# Shaping a nanobody against an L7Ae family protein

A lysine on a helix near the target's N-terminus stood out at this site because it offered a binder both a charged tip for salt bridges and a long hydrocarbon stem for packing. The target was a ribosomal protein L7Ae family protein from Clostridia, and the binder was a nanobody. All structures and binding effects described here were computed, not measured.

Target sequence: MKPDKVLSLLGLSKKAGKIESGNFCVEKAVKAGKAYLVLIANDASANTKKDIENMCSYYEVPWKFYGDKDSLGTAIGNEYRVCVALTDEGFAKAIEKLL

Starting nanobody: EVQLVESGGGLVKPGGSLRLSCAASGFTISDYILAWFRQAPGKEREFVSAILIDGSTLYADSVKGRFTISRDNAKNSLYLQMNSLRAEDTAVYYCAAEVYPPGQSSPDYWGQGTLVTVSS

Predicted starting complex, target first:
């Protein structure tokens, strides 16, 4: 089976130190102006989705739904992750191109 | 068996050039994201460059304009052209293939490394 290109690039982003994950760290990165793209798990709760979308809209950070909590977490070597933030513009643009 | 074997490291003076090679076997490199990382003595391994499946490239800010990543799919090989070398480029350089397995973690593939020393 071919590897998922987005999830593979998330794995590289983690190894490169260019990703934050989870509600708290993603919120911190977005508010600090360090986030260039946020991915939200499709199976995140409605409240979590709404909160993240509203925050990203306010701070003008692009966001997309992708995968699920299990796949996002596994891609970066963690357990379930509801969301991730790309903290490097090059990595973020490369991922957006695949979405 | 998957293998990544780096070569081309050596001693070079500041301002010099080296070309690193990474020969891959056991998988088709065009199906994977390929990257170079480096580790200086006493420091953590850091990202240097990547070439994506579609051929687009990423570089760490510290090497932009000086290093060029490339691949040759026919030879199943990855390259790093390093120009305008500086003392801070001294490190062991690693070739890596980024793998995200469906459903279960599988190991990322790393080479054994090749030493680059930049010294006057």
């Amino acid at each position: 089976m071919k590897p998922d290109k987005v999830l593979s690039l998330l794995g590289l982003s983690k190894k490169a130190g260019k990703i934050e994950s989870g509600n708290f760290c993603v919120e911190k990165a977005v508010k600090a102006g360090k986030a260039y793209l946020v991915l939200i798990a499709n199976d995140a709760s409605a409240n979590t989705k709404k909160d993240i979308e509203n925050m990203c809209s306010y701070y003008e950070v692009p966001w997309k739904f992708y995968g699920d909590k299990d796949s996002l977490g596994t891609a970066i070597g963690n357990e379930y992750r509801v969301c991730v933030a790309l903290t490097d513009e090059g990595f973020a643009k490369a991922i957006e191109k695949l979405l | 068996e998957v293998q990544l074997v780096e070569s081309g490291g050596g001693l070079v003076k500041p301002g010099g050039s080296l070309r690193l090679s990474c020969a891959a076997s056991g998988f088709t490199i065009s199906d994977y994201i390929l990257a170079w990382f480096r580790q200086a003595p006493g420091k953590e391994r850091e990202f240097v460059s990547a070439i994506l499946i579609d051929g687009s490239t990423l570089y760490a800010d510290s090497v932009k304009g000086r290093f060029t990543i490339s691949r040759d799919n026919a030879k199943n090989s990855l390259y790093l052209q390093m120009n305008s070398l500086r003392a801070e480029d001294t490190a062991v350089y690693y070739c890596a293939a980024e793998v995200y397995p469906p459903g279960q973690s599988s190991p990322d593939y790393w080479g054994q490394g090749t030493l680059v020393t930049v010294s006057s």

Residues are numbered sequentially along each chain, not by an antibody scheme. The lysine, target K15, began in salt bridges with binder E98 and D108 of CDR3, and also touched framework residues F37 and W110. Binder I33, F37, F47, L52 and L58 covered a hydrophobic patch around target L9, L12 and F91, while binder Y100 lay against target L7, S8, T74 and A75. Each round made substitutions in the parent sequence, meaning the best design so far, and was judged against it.

## Round 1: P101→V and P102→V

Replacing adjacent CDR3 prolines, P101→V and P102→V, was predicted to be helpful. Neither proline had made steady contact. V101 packed against target M1, K2 and P3, while V102 only grazed the target. Binder Y100 lost its hydrogen bond to target S71, but its backbone now bonded to target D4 and S8. Proline restricts the backbone, so removing the pair may have let the loop settle along the target's N-terminus. This variant became the parent sequence.

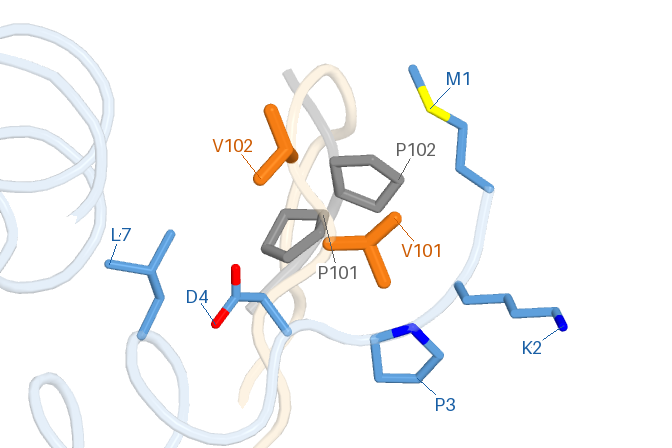
P101→V and P102→V near target M1, K2, P3 and D4, with old side chains in gray, new ones in orange and target residues in blue. Here and below, any dashes link polar atoms that lie close in one sampled model; only those that persist from model to model count as bonds in the text.

## Round 2: E98→K and V99→A

With E98→K and V99→A in CDR3, the design was far inferior by the score. K98 lay against target S8, G11 and L12, but the salt bridge to target K15 was gone and the binder shifted. A99 still touched target P3, as the valine had. Placing a positive charge near the target's lysine was the likelier cause, though it was not tested alone.

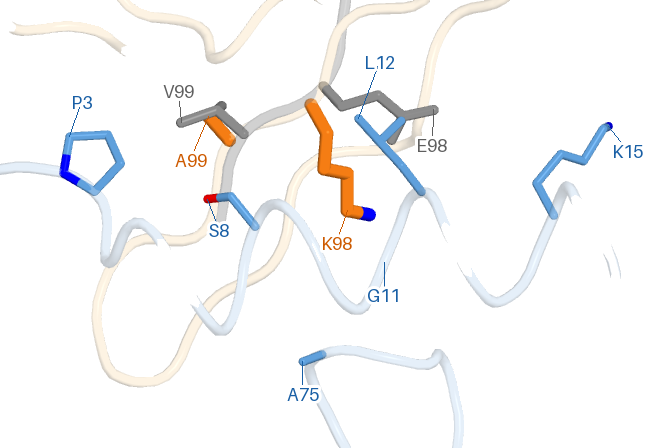
E98→K and V99→A with target P3, S8, G11, L12 and K15.

## Round 3: E98→T and Y100→T

The CDR3 pair E98→T and Y100→T was predicted to be very harmful. T98 gave up the salt bridge to target K15 and found no steady contact in return. T100 preserved the backbone hydrogen bonds but no longer reached target T74 and A75, and the binder moved. Threonine was probably too short to replace either side chain.

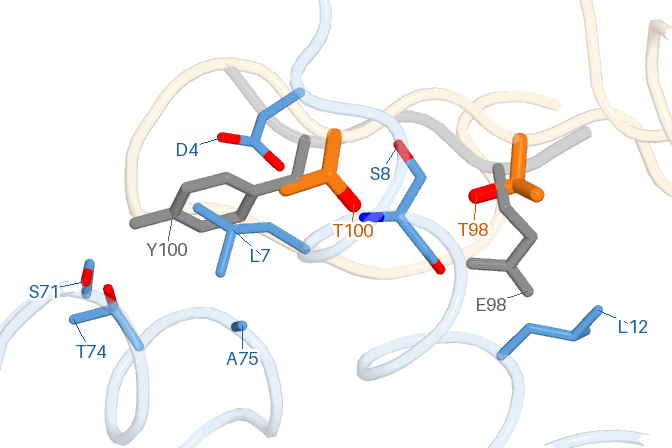
E98→T and Y100→T with target L7, S8, L12, T74 and A75.

## Round 4: L58→G and E98→D

Combining L58→G in CDR2 with E98→D in CDR3 gave a far inferior design by the score. Binder L58 had covered target G90 and F91, and E98 had paired with target K15. The variant could not be placed on the target with confidence, so its contacts were unknown. Removing a hydrophobic side chain and shortening an acidic one may each have contributed.

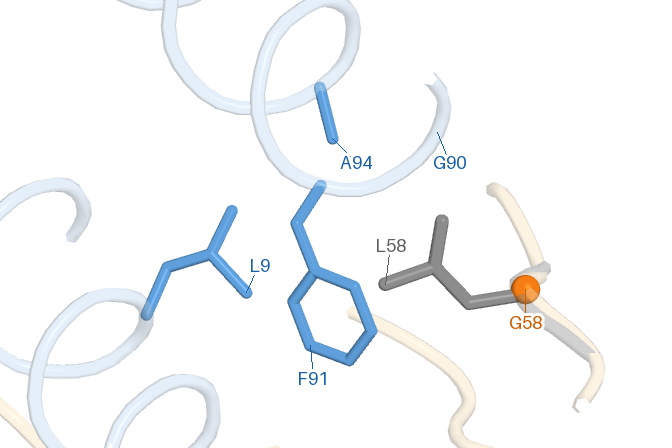
L58→G near target G90 and F91, with the variant laid onto the earlier design's pose.

## Round 5: Y100→F and V101→P

Y100→F and V101→P, both in CDR3, were predicted to be strongly harmful. F100 touched target P3 and S8 but lost the tyrosine's hydrogen bonds and its packing against target L7, T74 and A75. P101 let go of the target's N-terminus. The binder shifted, and its E98 salt bridge to target K15 broke, suggesting a disturbance well beyond the missing hydroxyl.

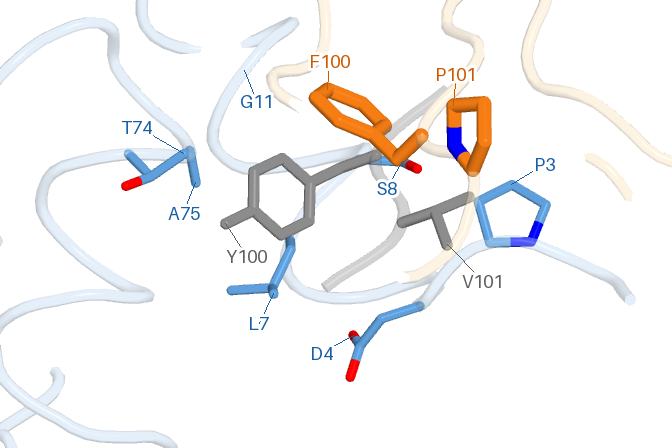
Y100→F and V101→P with target P3, D4, L7, S8 and T74.

## Round 6: E98→F and D108→E

The CDR3 substitutions E98→F and D108→E made the design superior by the score. F98 traded a salt bridge for packing against target G11, L12 and K15, while E108 maintained the aspartate's salt bridge to that lysine. Binder I33 also reached target L12. A glycine leaves room on a helix surface, and the ring plausibly filled it, although the longer acid may have helped too. Both substitutions entered the parent sequence.

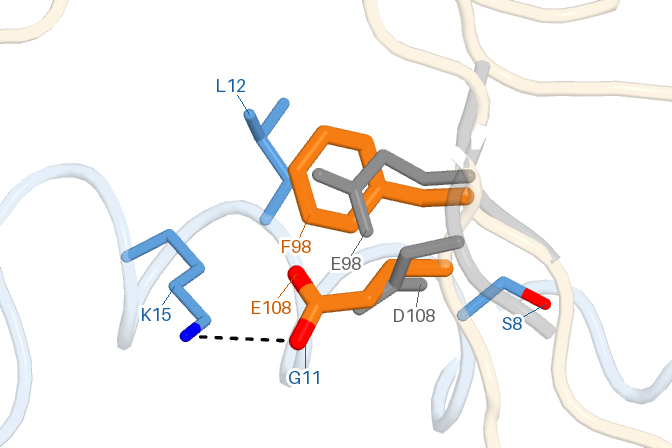
E98→F and D108→E with target S8, G11, L12 and K15.

## Round 7: Y100→F and V101→P

Repeated on the new parent sequence, Y100→F and V101→P were predicted to be harmless, with no gain. This time F100 stayed against target L7, S71, T74 and A75 and kept the backbone bond to target S8, though not to D4. P101 again left the N-terminus. The contrast with round 5 suggested that binder F98 and E108 made the loop more tolerant. The parent sequence was retained.

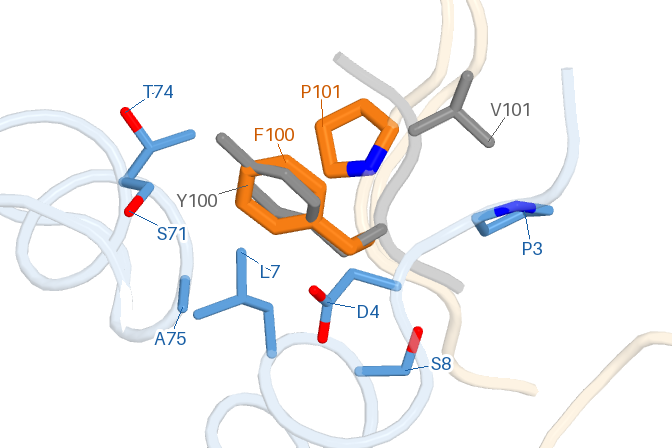
Y100→F and V101→P with target L7, S8, S71, T74 and A75.

## Round 8: A35→P and Y100→D

A35→P in CDR1 and Y100→D in CDR3 left the design far inferior by the score. P35 packed against target L12, which the alanine had only brushed. D100, however, lost all the tyrosine's contacts and merely grazed target P3. A short, charged side chain probably suited that largely nonpolar spot poorly, and the proline may also have strained the binder's backbone.

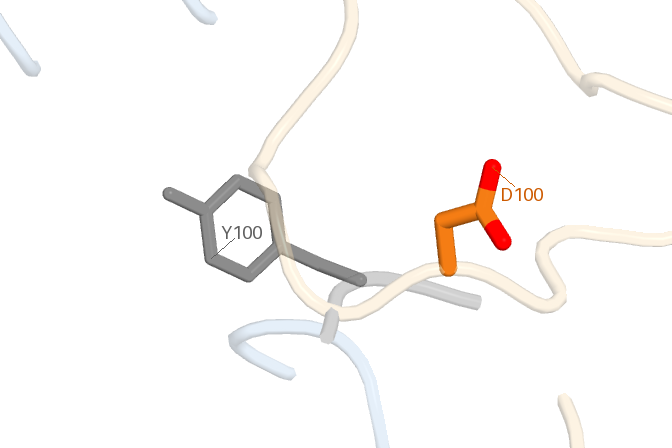
Y100→D with the old binder laid onto the new pose, where no target residue was close enough to draw.

## Round 9: F98→Y and Y100→T

Together, F98→Y and Y100→T in CDR3 were predicted to be harmful. Y98 stayed on target G11 and K15 but exchanged L12 for S8. T100 kept the backbone hydrogen bonds and bonded to the backbone of target L7, yet lost target S71, T74 and A75. As in round 3, threonine seemed unable to span the surface that a ring covered.

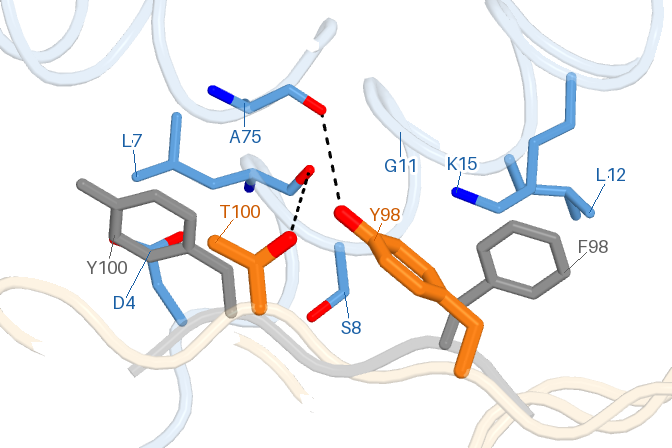
F98→Y and Y100→T with target L7, S8, G11, L12 and K15.

## Round 10: F98→V and V101→S

By the score, the CDR3 variant carrying F98→V and V101→S was far inferior. V98 touched only target K15, giving up G11 and L12, and S101 held target M1 but not P3. Binder I33 and F47 also came away from target L12. Thinner hydrophobic packing was a likely explanation, though the effects of the substitutions could not be separated.

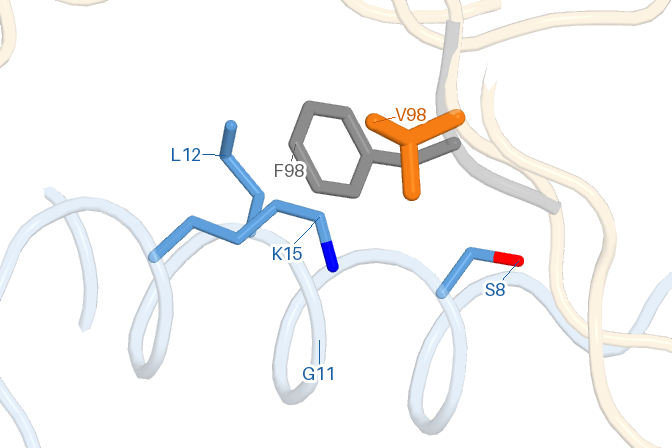
F98→V with target S8, G11, L12 and K15.

## Round 11: L52→F and V101→I

L52→F in CDR2 with V101→I in CDR3 was predicted to be very harmful. F52 extended from target L9 to L12 and A94, while binder I33 lost target L12 and I101 only skimmed the N-terminal residues that valine had packed against. The larger ring may have crowded its neighbours, but the contacts did not clearly explain so large a loss.

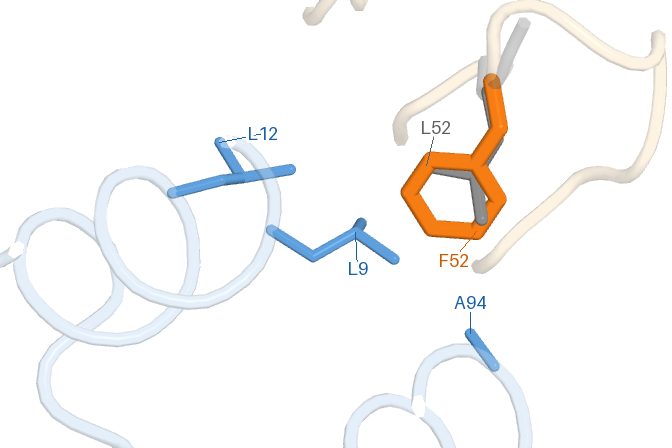
L52→F with target L9, L12 and A94.

## Round 12: S30→R and P107→I

The design with S30→R in CDR1 and P107→I in CDR3 was superior by the score. Neither new residue made steady contact, and of the old pair only P107 had brushed the target, at A75. Elsewhere, binder D31 and Y32 gained packing against target M1, and binder V102 left M1 and formed a backbone hydrogen bond with target K2. The benefit was presumably indirect, perhaps through loop shape. Both substitutions were carried forward.

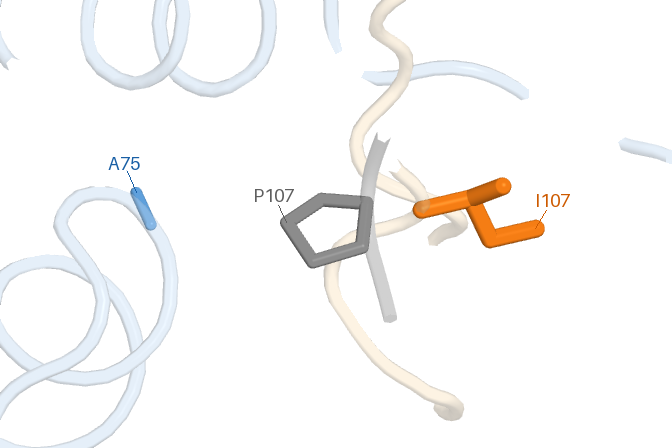
P107→I beside target A75.

## Round 13: Y100→N and S106→L

In CDR3, Y100→N and S106→L were predicted to be harmful. N100 kept the backbone bonds and touched target L7, S8 and A75, but lost S71 and T74. L106 reached target G11 and K15, whereas the serine had hardly made contact. Binder F98 lost target G11, and the bond from binder V102 to target K2 broke. The leucine's new packing apparently did not offset these losses.

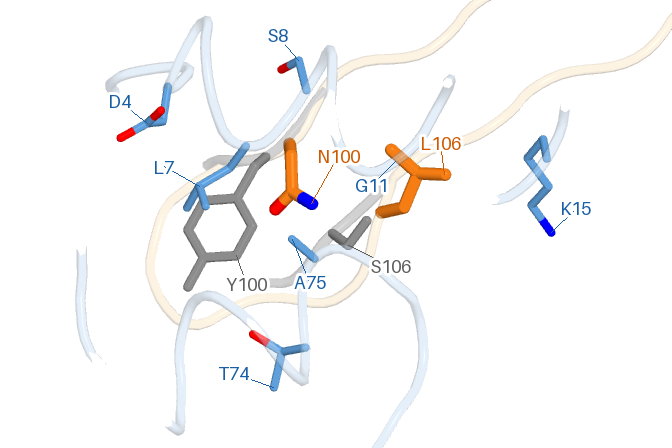
Y100→N and S106→L with target L7, G11, K15, T74 and A75.

## Round 14: V99→T and S106→G

V99→T and S106→G in CDR3 left the design about level by the score. T99 loosened the valine's contact with target P3, while G106 formed a backbone hydrogen bond with target T74, which the serine had only grazed. Gain and loss may have cancelled, and the parent sequence stood.

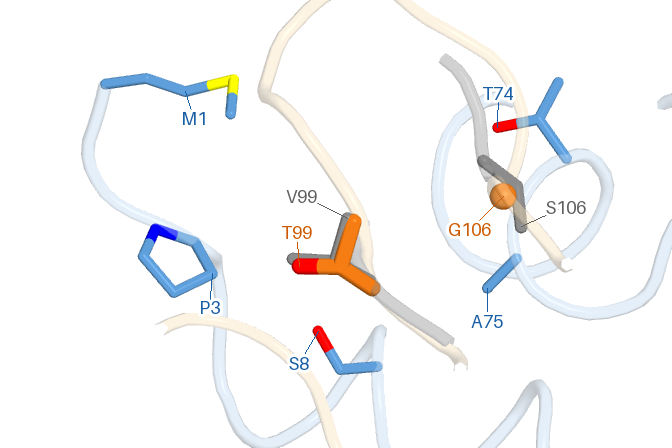
V99→T and S106→G with target P3, S8, T74 and A75.

## Round 15: V101→I and S106→L

The CDR3 pair V101→I and S106→L was predicted to be harmless, but was not adopted. I101 added target P3 to the valine's contact with M1, and L106 took over target G11 from binder F98. Tolerance of this pair pointed toward L52→F in round 11 and Y100→N in round 13 as the main liabilities, without proving either.

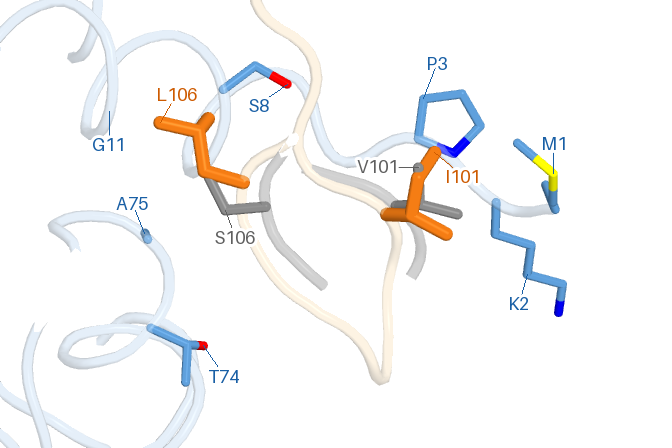
V101→I and S106→L with target M1, P3 and G11.

## Round 16: V99→Y and S105→G

With V99→Y and S105→G in CDR3, the design was neither superior nor inferior by the score. Y99 kept target P3 and hydrogen-bonded to the backbone of target M1, while G105 gave up a faint contact with target T74. Binder D31 and Y32 lost target M1, and binder V102 lost its bond to target K2, perhaps offsetting the gain. Neither substitution was kept.

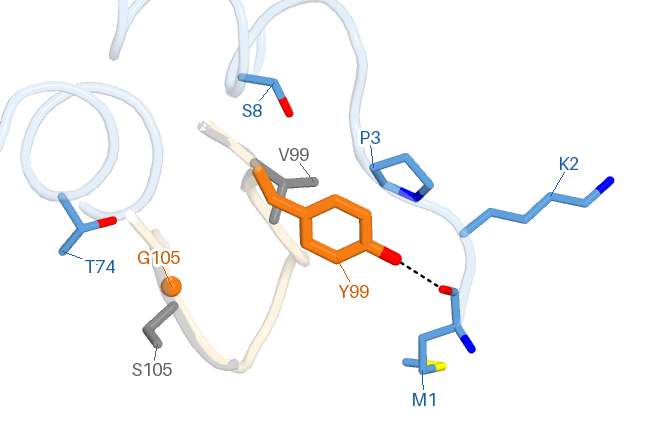
V99→Y and S105→G with target M1, K2, P3 and T74.

## Round 17: I53→Y and S56→W

Adding aromatic side chains to CDR2 through I53→Y and S56→W was predicted to be harmless. Y53 lay against target K5 as the isoleucine had, and W56 packed against target K97, which the serine had scarcely reached. Extra contact with flexible lysines may have been worth little here, and the parent sequence stayed unchanged.

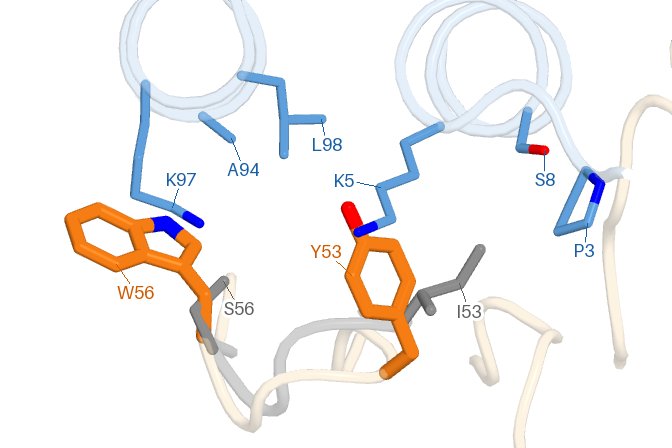
I53→Y and S56→W with target K5, A94 and K97.

## Round 18: A50→L and I53→V

A50→L and I53→V in CDR2 roughly tied with the parent sequence by the score and were not retained. L50 packed against target L12 and F91, where alanine had only brushed L12. V53 no longer held target K5. These changes may have balanced, or each may have mattered little.

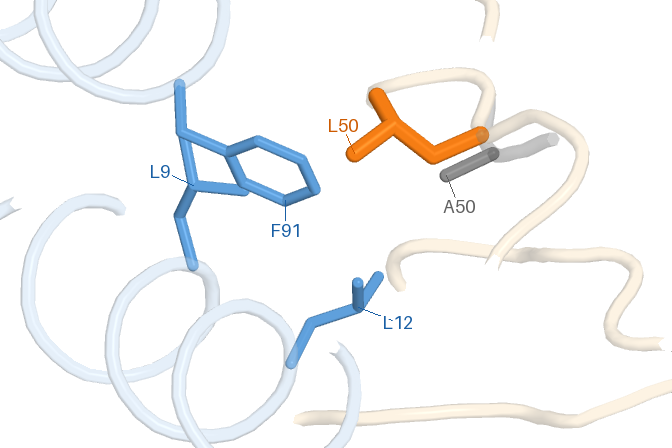
A50→L with target L9, L12 and F91.

## Round 19: I53→V and V102→P

I53→V in CDR2 and V102→P in CDR3 were predicted to be harmless, without improving on the parent sequence. V53 again lost target K5. Proline has no backbone NH to donate, consistent with the lost bond to target K2, but P102 packed against target M1, P3 and D4. New hydrogen bonds from binder Y100 to target T74 and from binder S106 to target A75 may have compensated.

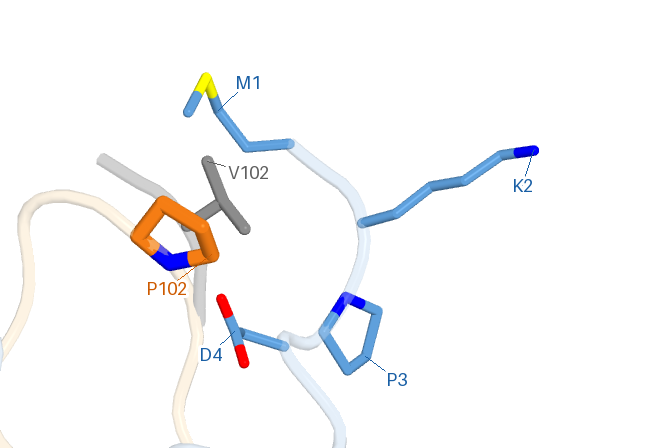
V102→P with target M1, K2, P3 and D4.

## What this target wants from a binder

The best design came from round 12 and carried S30→R, E98→F, P101→V, P102→V, P107→I and D108→E. It was far superior to the start by the score, and its interface was predicted with confidence.

Final nanobody: EVQLVESGGGLVKPGGSLRLSCAASGFTIRDYILAWFRQAPGKEREFVSAILIDGSTLYADSVKGRFTISRDNAKNSLYLQMNSLRAEDTAVYYCAAFVYVVGQSSIEYWGQGTLVTVSS

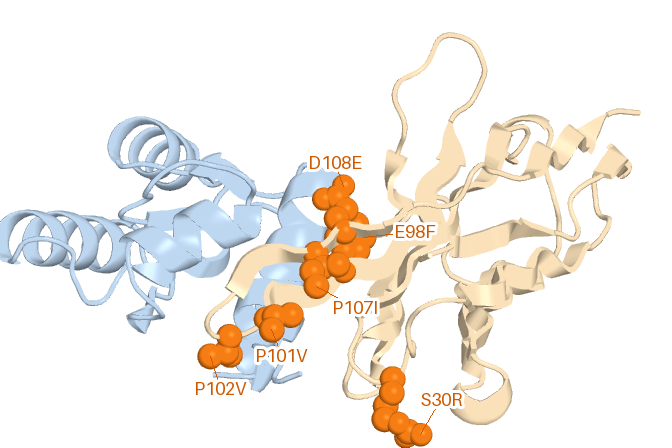
The whole final complex, with the target in pale blue, the binder in pale orange and side chains that differ from the start as orange spheres.

The predictions favored hydrophobic cover over target L9, L12 and F91, supplied by binder I33, F37, F47, L52 and L58. Around target G11 and K15, they favored a phenylalanine at binder position 98 for packing, together with a glutamate at 108 for the salt bridge. At binder position 100 they favored an aromatic ring reaching from target L7 to T74 and A75. Tyrosine was the dependable choice, as phenylalanine was tolerated only once F98 and E108 were present.

Along the target's N-terminus, the predictions favored a CDR3 that formed backbone hydrogen bonds, with valines at binder positions 101 and 102 in place of the proline pair, although a single proline was tolerated in later designs. The substitutions tried at binder positions 50, 53, 56 and 105 made little predicted difference.

Because substitutions came in pairs, the cautions remain inferences. The predictions disfavored designs with a small polar or charged residue at binder position 100, a lysine or a short side chain at 98, a phenylalanine at 52 or a glycine at 58.